Q: The target is a KilA-N DNA-binding domain-containing protein from Bacilli.

Target sequence: MKMEYNGTKVLTTKQLAKFFDADMARIYAIFYRHKEIFKEGKDYFLLTKKDIAAWSESPHLPSLKYVSLLYLWTEHGAFKFAQSFKGLRAWQGYSNCICHFCGTPEEKKLLNNLYEKLARKAAEQC

Starting minibinder: MTPEEIFEDAFRRISAARTEEEAIRVGSEALDALARAEGDIREKSFLTLALLRHYQEWKARRQ

A: Every structure and every effect on binding here is a computational prediction, not a measurement.

Q: The starting binder is our reference. Its I41, in helix 3, rests against target E75, H76 and F79. Verdict on I41A?

A: Predicted to be neutral, so the reference stays. Alanine makes no lasting target contact, and binder L31 and A35 also lose touch with target F79. The isoleucine's bulk appears dispensable here.

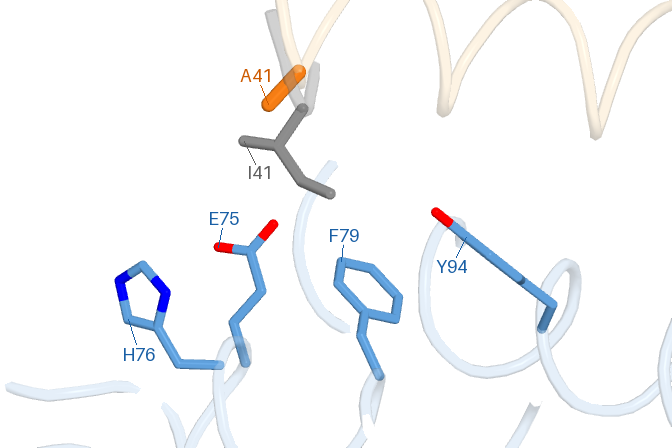
I41A near target E75, H76, F79 and Y94, with the old side chain gray, the new one orange and target residues blue. These views use one predicted model apiece and draw its polar contacts as dashes; a bond that most other predictions lack is treated as absent in the text.

Q: Binder I24, in helix 2, meets target G87 and L88, while binder E57, in helix 3, hydrogen-bonds to target Y115. Would dropping I24F with E57A from the panel mean missing a better binder?

A: No, drop it; predicted binding declines. The complex cannot be placed reliably, so its contacts are unknown. A crowded ring or a lost hydrogen bond could be responsible, but the pair doesn't separate them.

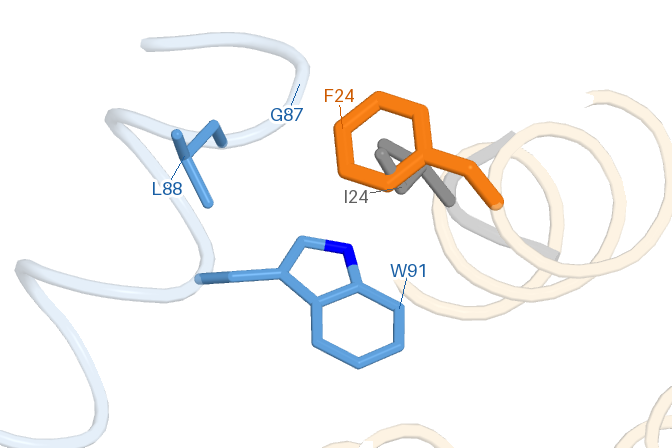
I24F with target G87, L88 and W91.

Q: Binder E8, in helix 1, touches target K121 and A122 and forms a salt bridge with K121. Binder A35, in helix 2, touches target F79 and Q83. Would E8L with A35Y count as affinity-maturing?

A: Yes, predicted affinity rises greatly, and this becomes the reference. L8 keeps both neighbors without the salt bridge, while Y35 extends its reach to target K80. Binder R12 gains a hydrogen bond to the backbone of target A122, and binder L31 meets target Y94. Broader nonpolar contact may explain the gain, though neither change can be credited alone.

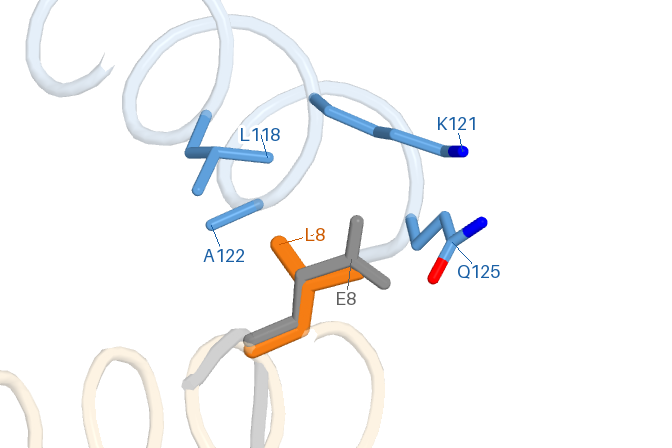
E8L with target L118, K121, A122 and Q125.

Q: Binder D32, in helix 2, only grazes target Q83. What does D32R do to binding strength?

A: Predicted strength increases, so R32 joins L8 and Y35 in the reference. Arginine hydrogen-bonds to the backbone of target Q83 and F85. It probably suits this spot because it is long and can donate hydrogen bonds to carbonyl oxygens, which aspartate cannot.

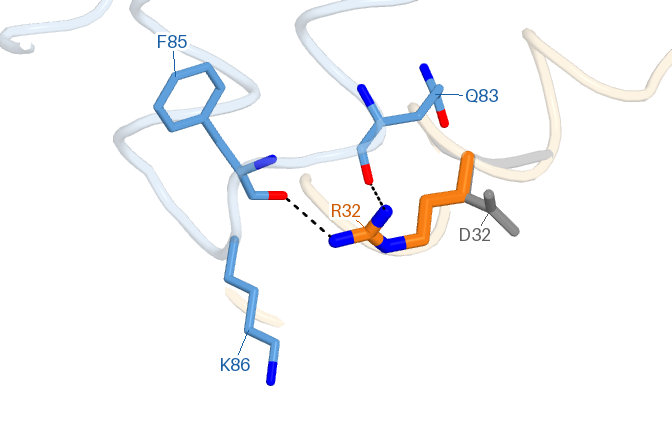
D32R with target Q83, F85 and K86.

Q: In binder helix 2, G27 brushes target W91 and S28 lies against target G87. Verdict on G27L with S28Q?

A: Strongly detrimental in the prediction. L27 reaches W91, but binder I14 and Y55 lose it, and Q28 only skims that ring and the target's F85 to G87 loop. Either larger side chain could be disturbing a close fit.

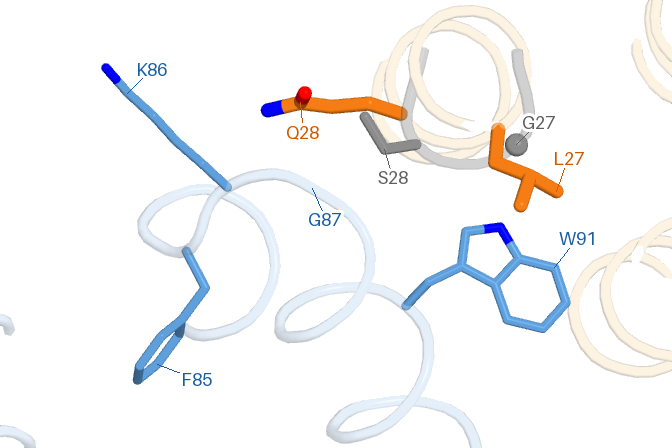
S28Q and G27L with target F85, K86, G87 and W91.

Q: In binder helix 3, I41 meets target E75, H76 and F79, and L51 meets target W91. Would skipping I41L with L51V mean missing a better binder?

A: No, predicted binding falls sharply. Both residues keep their partners, yet binder I14, S28 and T48 lose target W91, G87 and Y94, respectively. Since position 41 tolerates alanine in the starting binder, the shorter valine is a suspect, but leucine's different shape could also matter.

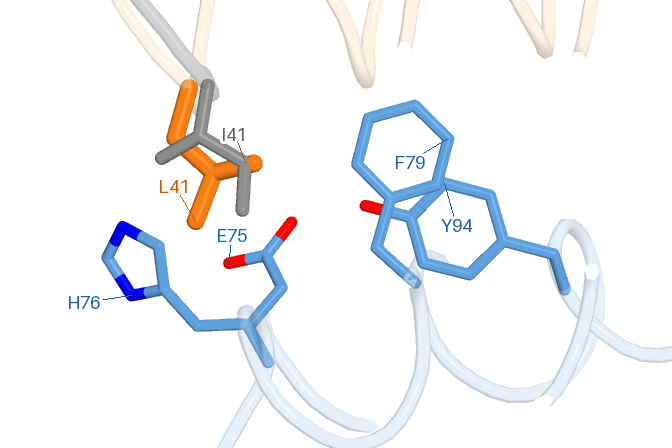
I41L with target E75, H76, F79 and Y94.

Q: Binder G27 has just that faint contact with target W91. Would G27L alone mature affinity?

A: No, it severely erodes predicted affinity. Leucine touches W91, but binder I14 and L51 lose that ring, and binder S28 loses target G87. Glycine probably leaves room for the tryptophan to settle among the surrounding side chains.

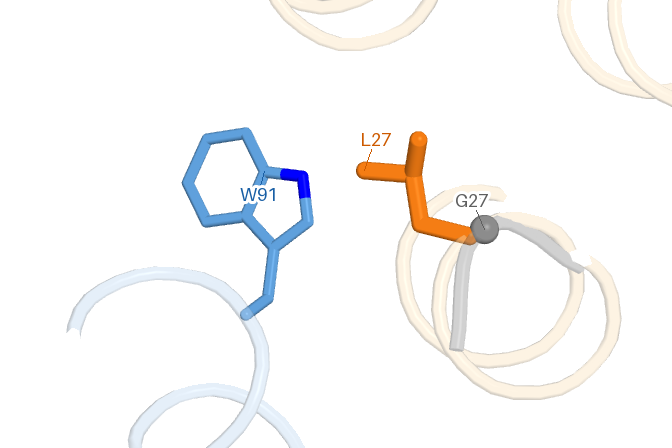
G27L with target W91.

Q: Binder K44, in helix 3, lies against target F79. How does K44F affect binding strength?

A: Predicted strength decreases greatly. The new ring still meets F79, and binder F46 gains target L114, so the contacts don't explain the drop. Pairing aromatic rings is apparently no automatic improvement.

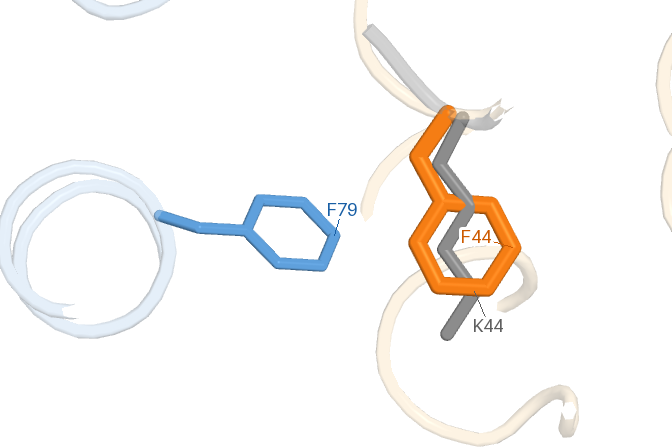
K44F with target F79.

Q: Binder I24 touches target G87 and L88, and binder G27 grazes target W91. Verdict on I24V with G27L?

A: Predicted to be highly detrimental. V24 hardly reaches L88, and L27 has no stable target partner. Binder L31 and T48 pick up W91 while binder I14 loses it, suggesting a shifted fit. Trimming position 24 doesn't rescue leucine at 27.

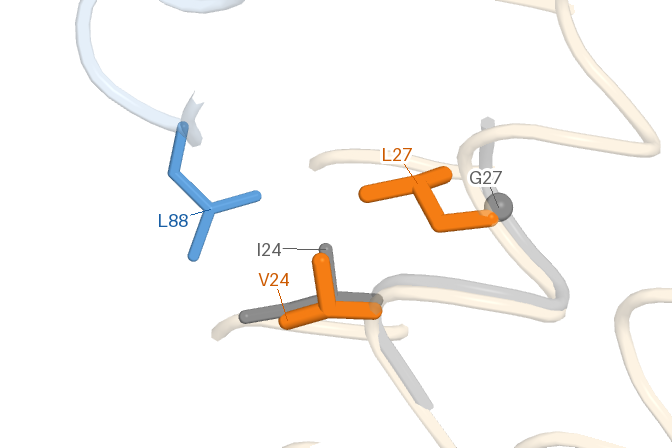
I24V and G27L with target L88, the old binder overlaid on the new pose.

Q: Binder L49, in helix 3, nestles against target S95, I98 and L111. Would leaving out L49F mean missing a better binder?

A: No, predicted binding declines. Phenylalanine keeps those partners and adds target C99, but binder L31 loses target Y94. The larger ring may nudge the helices out of their preferred position.

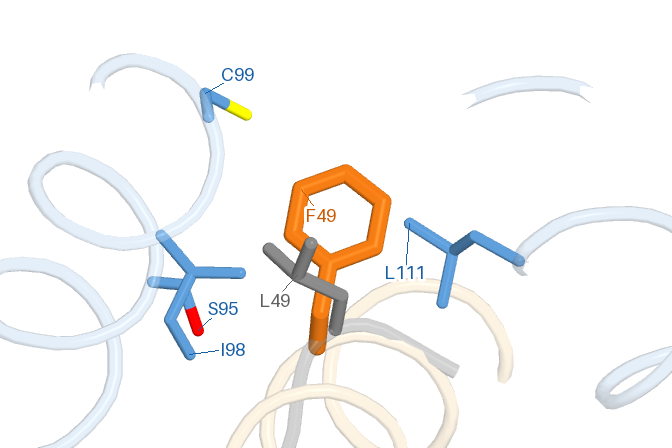
L49F with target S95, I98, C99 and L111.

Q: Binder R32 hydrogen-bonds to the backbone of target Q83 and F85, and binder L49 meets target S95, I98 and L111. Is R32S with L49I affinity-maturing?

A: No, it erodes predicted affinity. I49 keeps the same neighbors, while S32 merely brushes Q83. Losing the backbone hydrogen bonds is a plausible cause, consistent with D32R, though isoleucine's branching may contribute.

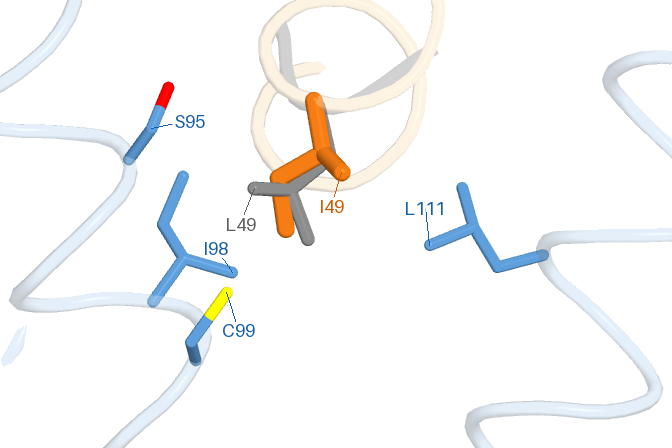
L49I with target S95, I98, C99 and L111.

Q: Binder A30, in helix 2, has no regular contact with the target. What is the impact of A30F?

A: Predicted binding strength decreases. F30 finds no target partner either, but its binder neighbors shift: S28 loses target G87, and L31 trades target F79 and Y94 for W91. The bulk probably acts indirectly, by changing how helix 2 sits.

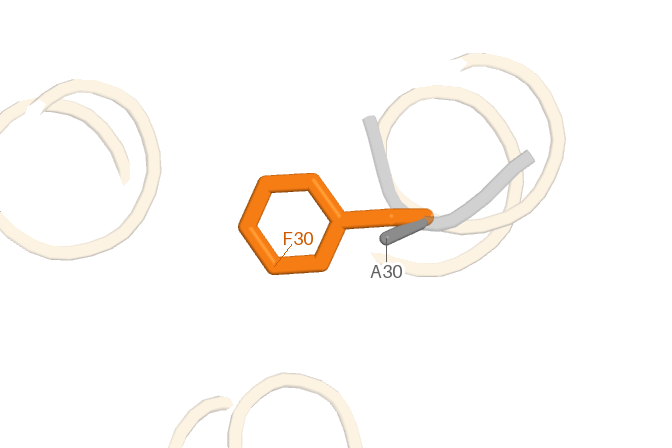
A30F, with no target residue near enough to be drawn.

Q: Binder L52, in helix 3, rests on target W91 and Q92. Verdict on L52N?

A: Very detrimental, according to the prediction. Asparagine still touches W91 and hydrogen-bonds to Q92. That bond likely cannot repay the loss of leucine's nonpolar surface beside the tryptophan.

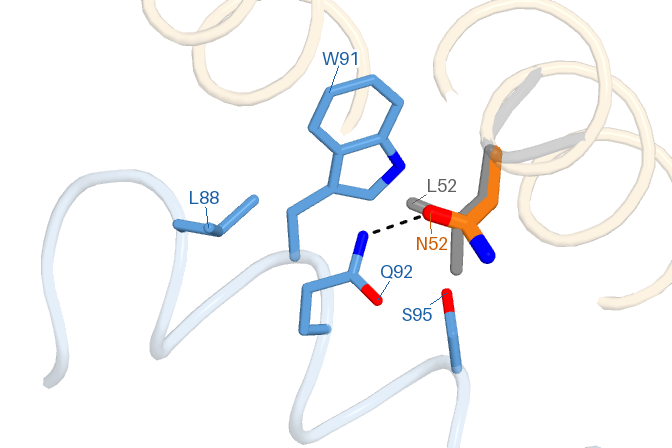
L52N with target L88, W91, Q92 and S95.

Q: Back to binder G27, lightly touching target W91. Would omitting G27I mean missing a better binder?

A: No, predicted binding drops steeply. Isoleucine makes no lasting target contact, binder I14 loses W91, and binder I24 and S28 lose target G87. Binder R42 also ends up near the like-charged target K9. As with leucine, there seems to be too little room.

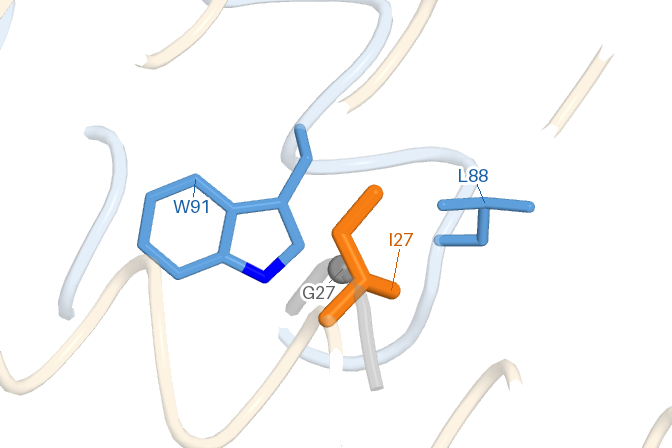
G27I with target L88 and W91.

Q: Binder L47, in helix 3, skims target L114 and L118. Would L47V mature affinity?

A: No, predicted affinity stays about flat, and the reference keeps leucine. Valine draws back from the target, while binder F46 gains target L114. The original contacts were probably too slight to matter much.

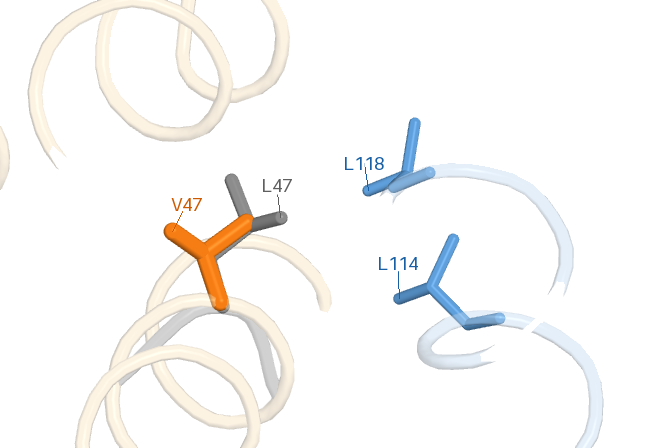
L47V with target L114 and L118.

Q: Binder L31, in helix 2, meets target F79, A90 and Y94. Binder T48, in helix 3, meets target Y94 and I98. What do L31F and T48D together do to binding strength?

A: Predicted strength decreases greatly. F31 adds target A82 and W91, and D48 hydrogen-bonds to target W91 and S95 but gives up threonine's contacts. Binder I14 loses W91. Burying a charge or crowding the tryptophan could each outweigh the additions.

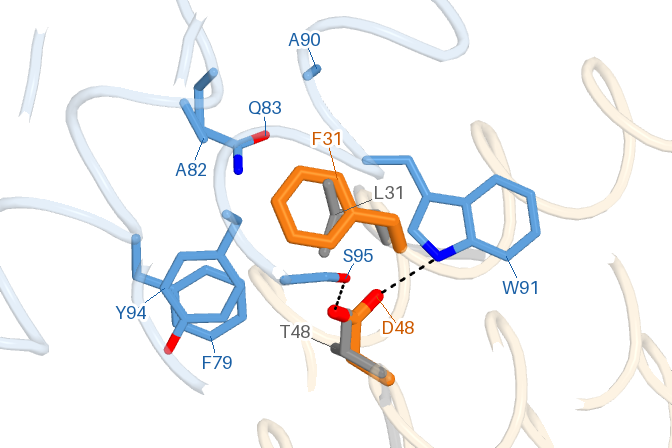
L31F and T48D with target F79, A82, Q83, A90, W91, Y94 and S95.

Q: Binder K44 leans on target F79. Verdict on K44Q?

A: Strongly detrimental in the prediction. Glutamine keeps the F79 contact, so again the contacts offer no explanation. Both replacements remove a positive charge and a long, flexible chain, either of which may matter beside that ring.

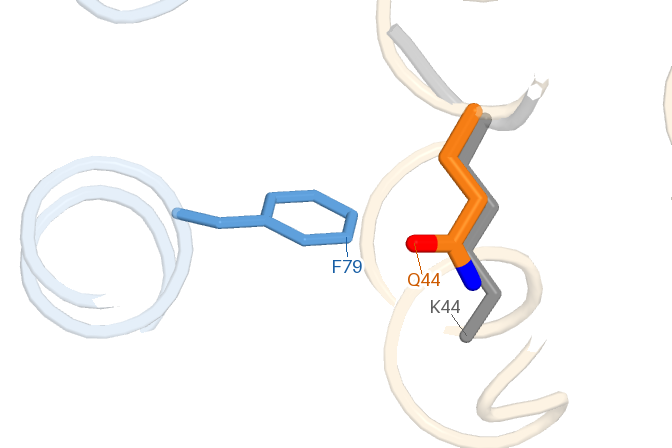
K44Q with target F79.

Q: Which design comes out best overall?

A: The one carrying E8L, D32R and A35Y. It is predicted to bind far better than the start, with a confidently modelled interface.

Its sequence: MTPEEIFLDAFRRISAARTEEEAIRVGSEALRALYRAEGDIREKSFLTLALLRHYQEWKARRQ

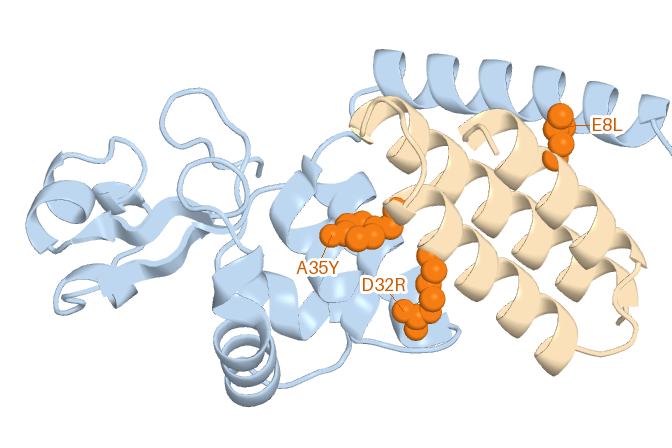
The whole final complex, with the target pale blue, the binder pale orange and side chains that differ from the start as orange spheres.

Q: What does this target want from a binder?

A: The predictions favor a close nonpolar fit around target W91, supplied by binder I14, L51, L52 and Y55, with glycine at 27 leaving room. Along target F79, Y94 and I98, they favor keeping binder L31, K44, T48 and L49. They also favor leucine at 8, against target K121 and A122, together with tyrosine at 35, across target F79, K80 and Q83. At 32, they prefer arginine, which reaches the target backbone.

Binder S45, R53 and E57 supply modelled hydrogen bonds, though none is tested alone. Positions 41 and 47 appear to tolerate smaller side chains.

The predictions argue against bulk at binder positions 27, 30 and 49, asparagine at 52, and replacing the lysine at 44. New contacts tend not to help when they come with a disturbed fit around target W91.